Client: A tyrosine lies on a strand of my target, beside a helix bearing hydrophobic side chains and another bearing arginines. The protein is listed as PTS cellobiose transporter subunit IIC from Lactobacillales, possibly just one domain.

The target sequence is MNKKCILIVCESGISASLFVSKFIQLHKDQGEDNYIDYASISRVERRLQENQYDVLLLAPQVKKYGEAIGKSIKEAAQTSKIVYIKPEDYNTMNISKINLQVSEVLKDN

My starting 72-residue minibinder is SPEEELEELDEMLDMLQRAYLRAFQEGKDELYRRLKDVFNRLRRLVKNYGEVSPGDIEEMKREAREILREAQ

Backbone model:
């Protein structure tokens, strides 16, 4: 049993707080003891300097930064996996489906 | 300068938001509510920055720093 670190990446912090809160609540309801953090896109590099993450979970609005984020992960000497949230799942707050994507990536760690 | 102050306030908003999400994650309900209240009030202050007195800004910063220390 390994505690995992998940960084949720969003374009801005305000709309992200509802999503992040629901994602945290799902992990609590499932008895998972994972560390869940968040960052707006402009703060991702600093987050990578402060902590190691197993997964970066990208909101649809920041998908276009995926290549740059991948470079930042490598520069921080991390092996984090990037998970891209599908727009339909984000727009409908389908937290369970999004968490299945994350869980699949975490199994491979 | 106003630019430097807004950057400082934005950094405080980030710290407050991380703190209240952490408190929520840890089940610290009272701390969560207090942190979220400070976060929302600071956010409104930043949104209305040009209309807020320097004295009110300094009081808000003091309040934010105090609760952030408590949350550590």

Consultant: That tyrosine is target Y38, and the binder meets this surface mainly through its first helix. Every structure and outcome we discuss is computed, not measured.

Client: Binder Q25, in that helix, lies against target I24 and hydrogen-bonds to the backbone of I36. Is predicted binding stronger or weaker with Q25T?

Consultant: Much weaker, with no reliable pose. Threonine is probably too short to reach that backbone.

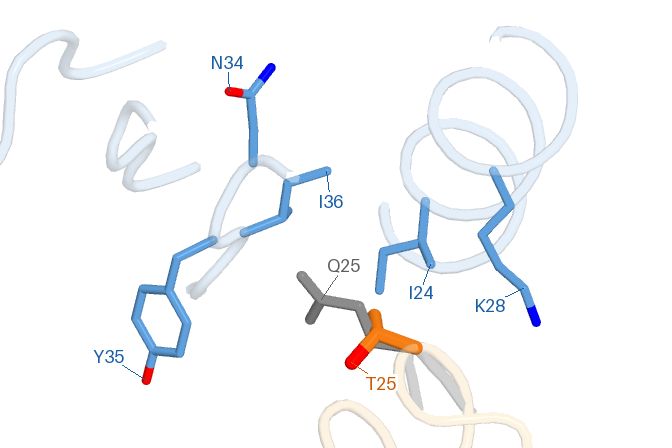
Q25T, overlaid on the earlier pose near target I24 and I36, with the old side chain gray, the new one orange and target residues blue. In every panel, a dashed line is a polar contact in that particular model; some don't hold up in repeat predictions, and the text doesn't count them.

Client: Predicted gain, loss or no change from Q25L at the same spot?

Consultant: A large loss, and the placement is uncertain. Leucine could pack against target I24, but its side chain cannot hydrogen-bond.

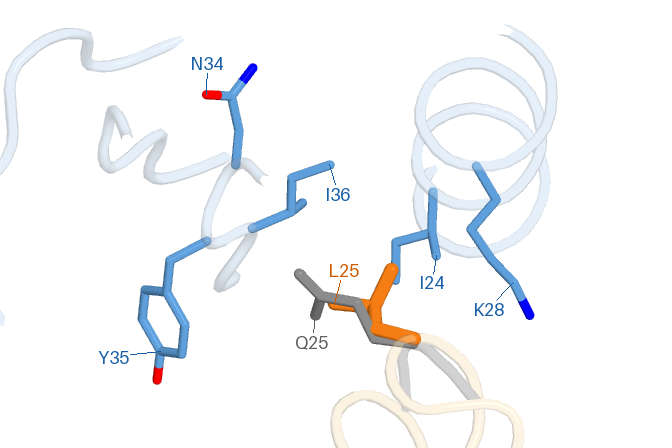
Q25L, overlaid on the earlier pose near target I24 and I36.

Client: Binder D10 pairs with target R43, binder D14 with R43 and R47, and binder F24 rests on target S21, I24 and Q25. Do D10Y, D14W and F24Y push predicted affinity up or down?

Consultant: Far down, with no dependable pose. Losing acids beside arginines may contribute, but the swaps can't be judged separately.

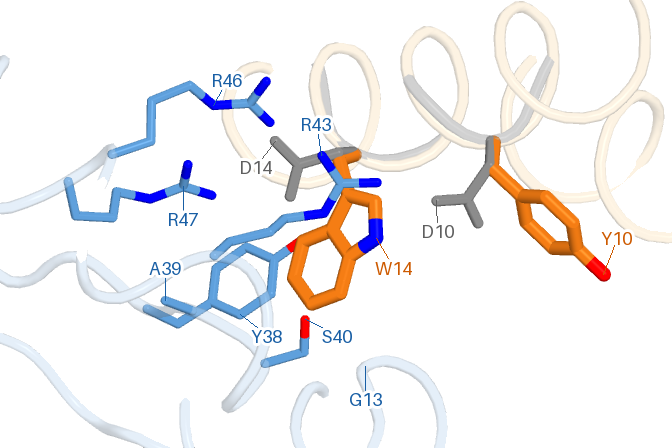
D14W and D10Y, overlaid on the earlier pose near target Y38, R43 and R47.

Client: Binder Q17 touches target Y38 and bonds to the G13 backbone, while the binder's own R43, in its second helix, touches target I14. Does combining Q17E and R43D with Q25L hurt predicted binding?

Consultant: Yes, it hurts, and the pose is unsettled. The drop is smaller than with Q25L alone, for reasons the contacts don't reveal.

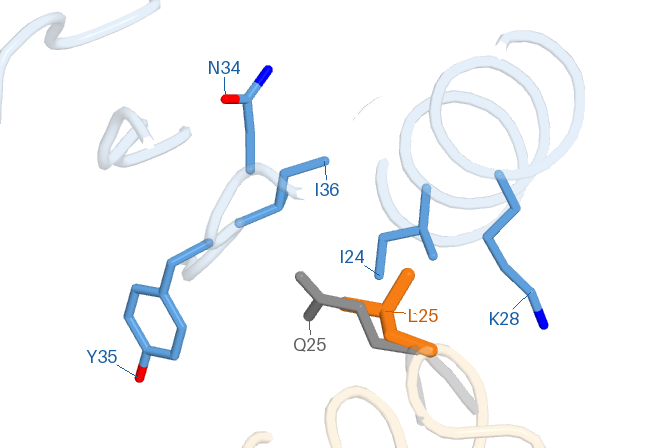
Q25L, overlaid on the earlier pose near target I24, Y35 and I36.

Client: Binder L21 nestles among target V20, I24 and Y38. Say what L21S does to the modelled interaction.

Consultant: It loosens it, leaving no convincing pose. Small, polar serine probably leaves that hydrophobic patch uncovered.

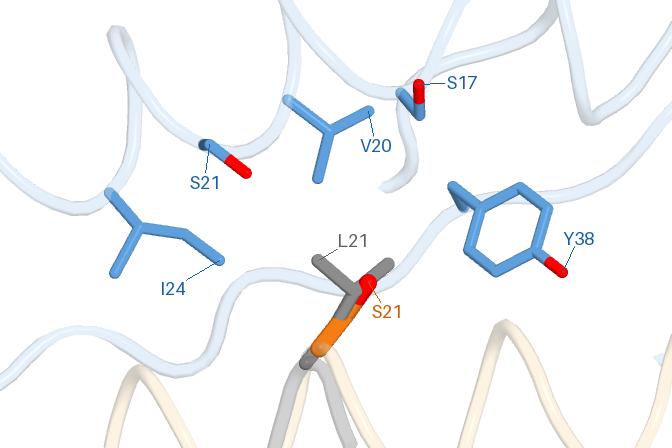
L21S beside target V20, I24 and Y38.

Client: Binder E11 pairs with target R43 and R46, and binder R22 leans on target Y35. With E11S and R22K, plus F24M and Q25K beside target I24, is predicted binding stronger or weaker?

Consultant: Much weaker, with no trustworthy placement. The design gives up both an acid and the glutamine's amide, and either could matter.

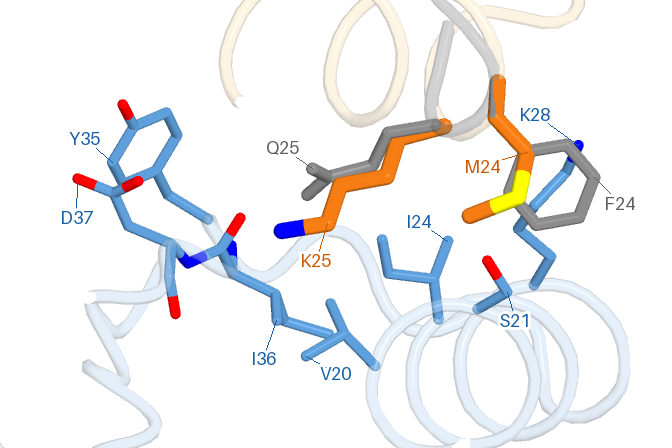
F24M and Q25K, overlaid on the earlier pose near target S21, I24 and I36.

Client: Gain, loss or no change predicted from D14S, replacing the aspartate by target R43 and R47?

Consultant: A loss, and the pose is doubtful. Serine presumably surrenders the salt bridges without offering much packing in return.

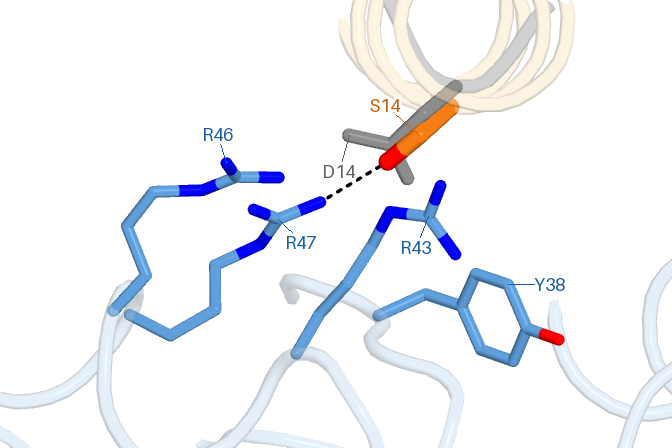
D14S beside target Y38, R43 and R47.

Client: Now combine D14S with Q17M, by target Y38, and F24K, where the ring rests on target I24. Does predicted affinity go up or down?

Consultant: Down, again without a clear pose. D14S does that alone, so this says little about its companions.

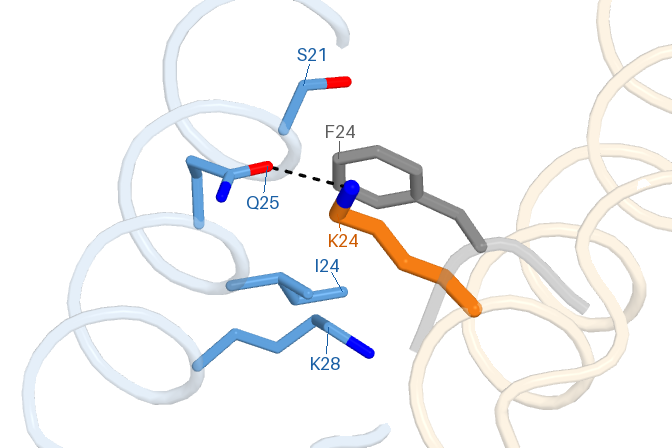
F24K beside target S21, I24, Q25 and K28.

Client: Binder G27, in a loop, only grazes target K28. Does G27V hurt predicted binding?

Consultant: No, it is essentially unchanged. Valine also just brushes K28, so the position seems peripheral. The start remains the running best.

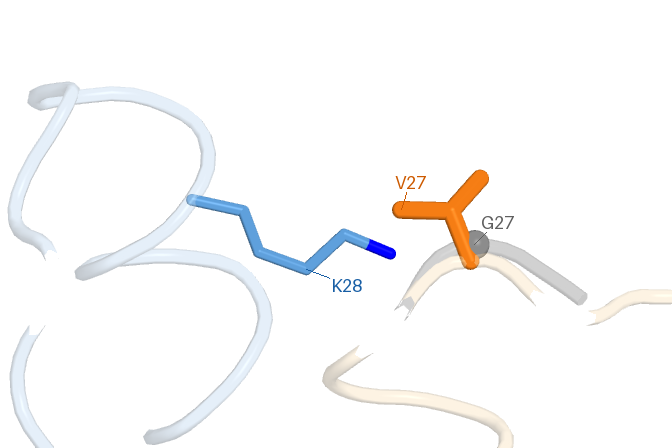
G27V beside target K28.

Client: Say what Q25K alone does in the prediction, replacing the glutamine that bonds to target I36.

Consultant: It loosens the interaction greatly, and no firm pose emerges. Lysine has the length but lacks the amide. Together with threonine and leucine, it suggests that the target's strand needs glutamine's particular reach and hydrogen bonding.

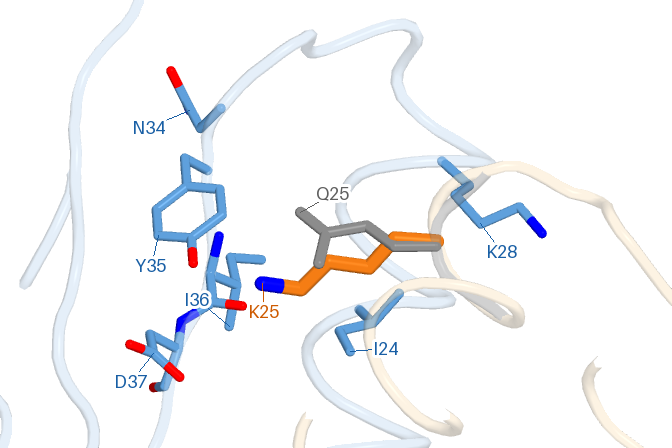
Q25K, overlaid on the earlier pose near target I24, K28 and I36.

Client: Binder R18 pairs with target D37 and E50 and lies against R47. Take R18G, with E11L and D14H by the target's arginines and L21A on the hydrophobic patch. Stronger or weaker in the prediction?

Consultant: Much weaker, with no credible pose. Charge pairs and packing are stripped together, and glycine may destabilize the helix.

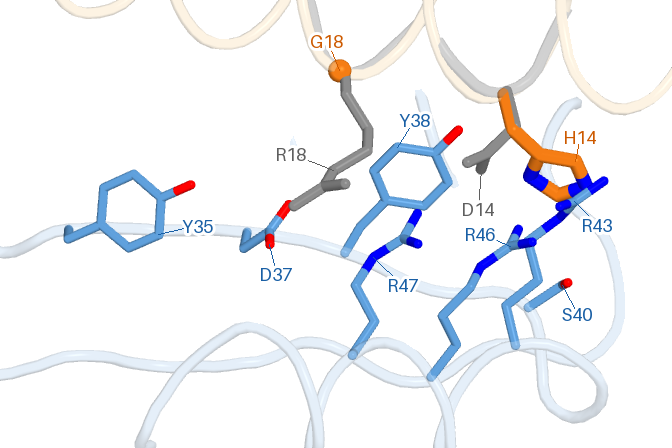
D14H and R18G, overlaid on the earlier pose near target D37, R43 and R47.

Client: Predicted gain, loss or no change from D14Y, again replacing the partner of target R43 and R47?

Consultant: A large gain, making this the running best. The tyrosine packs against target Y38, A39 and R43 and hydrogen-bonds to the Y38 backbone. Binder L21 adds contact with target S21, while binder R18 loses target E50. The ring's packing probably more than repays the lost salt bridges, which serine could not do.

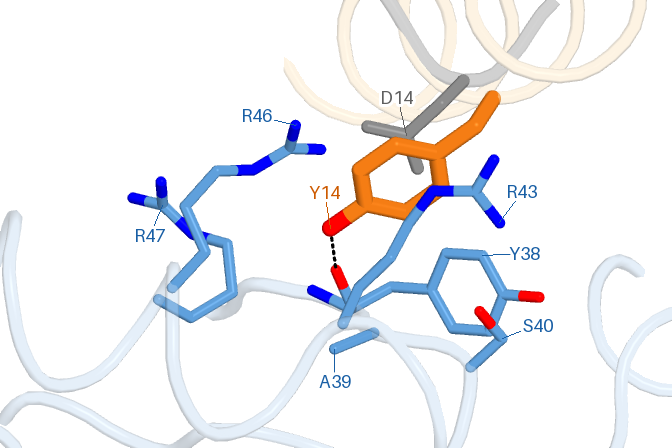
D14Y beside target Y38, A39 and R43.

Client: On that design, binder Q17 touches target Y38, binder Y20 bonds to target S17, and binder F24 covers target S21, I24 and Q25. Do Q17M, Y20K and F24Q push predicted affinity up or down?

Consultant: Up, and all three enter the running best. Binder M17 spreads over target A16, S17 and Y38, and K20 keeps the bond to S17. Binder Q24 hydrogen-bonds to the side chain and backbone of target S21 while still touching I24. Binder R22 loses target Y35, and binder Q25 a bond to the target's N34 backbone. Broader packing and a polar partner for the serine are plausible reasons, though no swap is isolated.

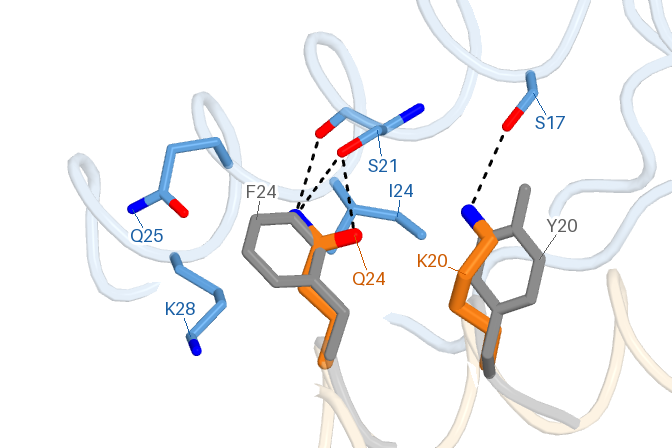
F24Q and Y20K beside target S17, S21 and I24.

Client: Binder Y14 and M17 now both touch target Y38, and binder L21 touches target V20, S21 and I24. Do Y14G, M17L and L21I hurt predicted binding?

Consultant: Yes, badly. Binder L17 keeps methionine's partners and I21 reaches target D37 and Y38, but G14 scarcely meets Y38. Binder R18 regains target E50, while binder D10, E11 and Q24 lose their links to target R43, R46 and the S21 side chain, respectively. I suspect the missing ring, without being able to separate it.

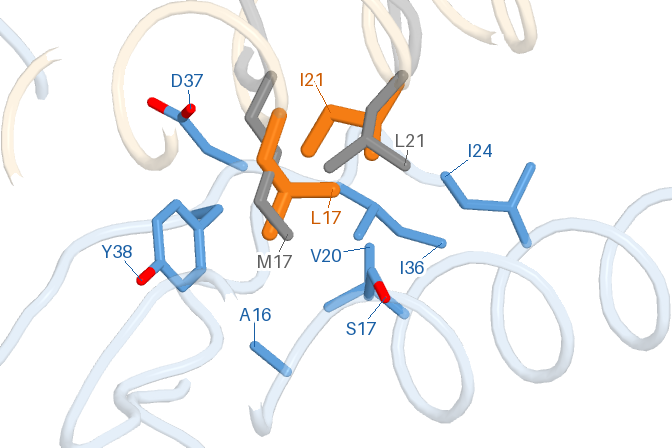
L21I and M17L beside target A16, V20, I24 and Y38.

Client: Binder Y14 sits on target Y38, binder R18 pairs with target D37, binder Q24 bonds to target S21, and binder F39 skims target S17. Say what Y14M, R18Y, Q24W and F39I do to the modelled interaction.

Consultant: They loosen it greatly, and the placement becomes unreliable. Several polar contacts lose their side chains at once, so no single cause stands out.

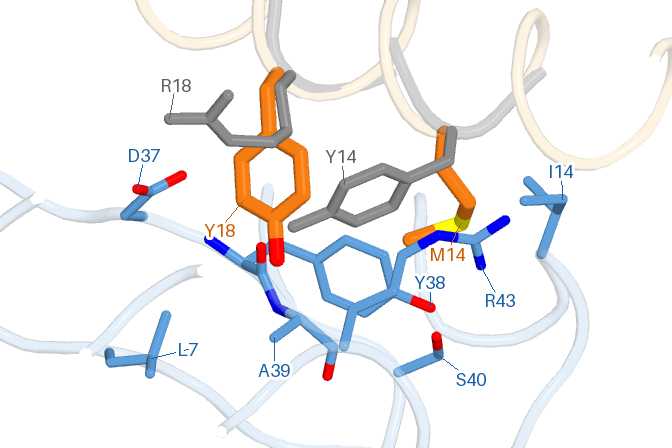
Y14M and R18Y, overlaid on the earlier pose near target D37, Y38 and R43.

Client: Binder L13 has no lasting contact, binder Y14 bonds to the target's Y38 backbone, and binder R43 hardly reaches target I14. Is predicted binding stronger or weaker with L13R, Y14F and R43Q?

Consultant: Much weaker, despite new contacts. Binder R13 bonds to target S12, Q43 packs on target I14, and L21 reaches target Y38. Binder F14 touches target Y38, R43 and R47 but makes no hydrogen bond. That might matter, or replacing L13 might disturb the binder's fold; the contacts don't settle it.

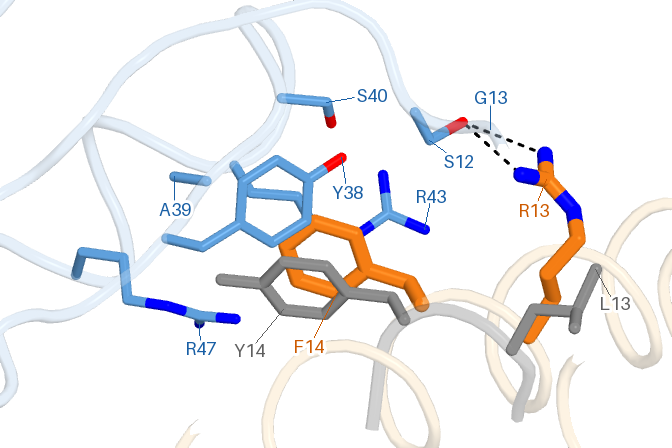
Y14F and L13R beside target S12, Y38, R43 and R47.

Client: Binder M15 and the loop residue S53 make no steady contact. Binder L21 still touches target V20, S21 and I24, and binder R43 grazes target I14. Predicted gain, loss or no change from M15E, L21M, R43Y and S53D?

Consultant: A gain, and all four join the running best. Binder M21 spans target V20, I24, I36, D37 and Y38, binder Y43 rests on target G13 and I14, and binder Y32 gains a bond to target S21. The new acids have no steady partners. Wider packing is the likely benefit, though the credit can't be divided. Binder Y14 loses its backbone bond and its contact with target A39, so that bond appears dispensable here.

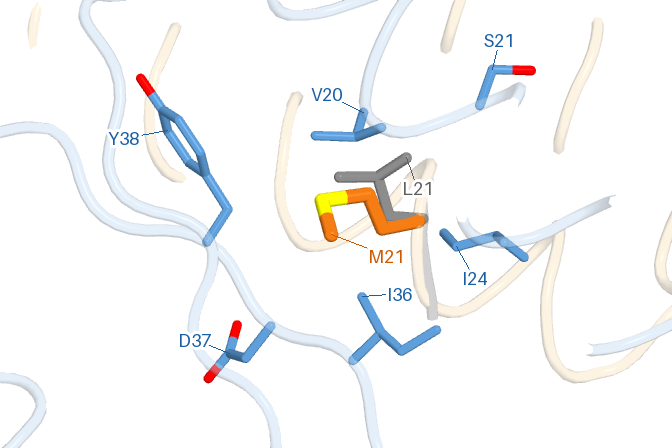
L21M beside target V20, I24, I36 and Y38.

Client: Binder D10 pairs with target R43, binder Q24 and Q25 bond to target S21 and I36, and binder Y43 covers target G13 and I14. Do D10E, Q24Y, Q25E and Y43F push predicted affinity up or down?

Consultant: Far down, with no secure pose. Charged glutamate cannot donate a hydrogen bond as glutamine does, which fits the other results at binder position 25, but any of these swaps could contribute.

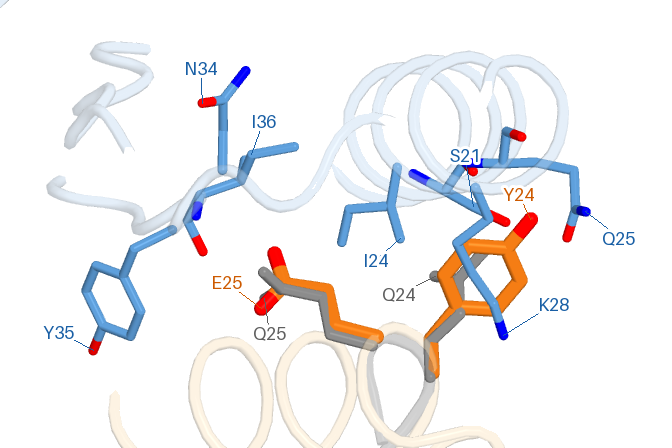
Q24Y and Q25E, overlaid on the earlier pose near target S21, I24 and I36.

Client: Which design is best overall?

Consultant: The one carrying D14Y, M15E, Q17M, Y20K, L21M, F24Q, R43Y and S53D. It is predicted to bind far better than the start, with a confidently modelled interface.

Its sequence is SPEEELEELDEMLYELMRAKMRAQQEGKDELYRRLKDVFNRLYRLVKNYGEVDPGDIEEMKREAREILREAQ

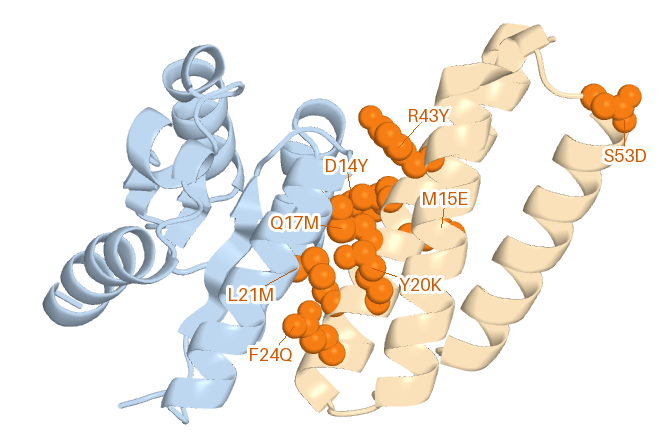
The final complex, with the target pale blue, the binder pale orange and side chains that differ from the start as orange spheres.

Client: So what does this target want from a binder?

Consultant: The predictions favor tyrosine at binder position 14, against target Y38 and R43; glutamine at 25, bonding to the target's I36 backbone; and a sizeable hydrophobic residue at 21, such as leucine or methionine, over target V20 and I24. Single swaps support those choices.

With less certainty, since they arrive in groups, they favor binder M17 by target Y38, K20 and Q24 at the target's serines, and Y43 over target I14. The best design also keeps binder D10 and E11 facing the target's arginines and R18 paired with target D37, though none is tested alone. The predictions argue against serine at binder positions 14 and 21, against threonine, leucine or lysine at 25, and against stripping several of these contacts at once.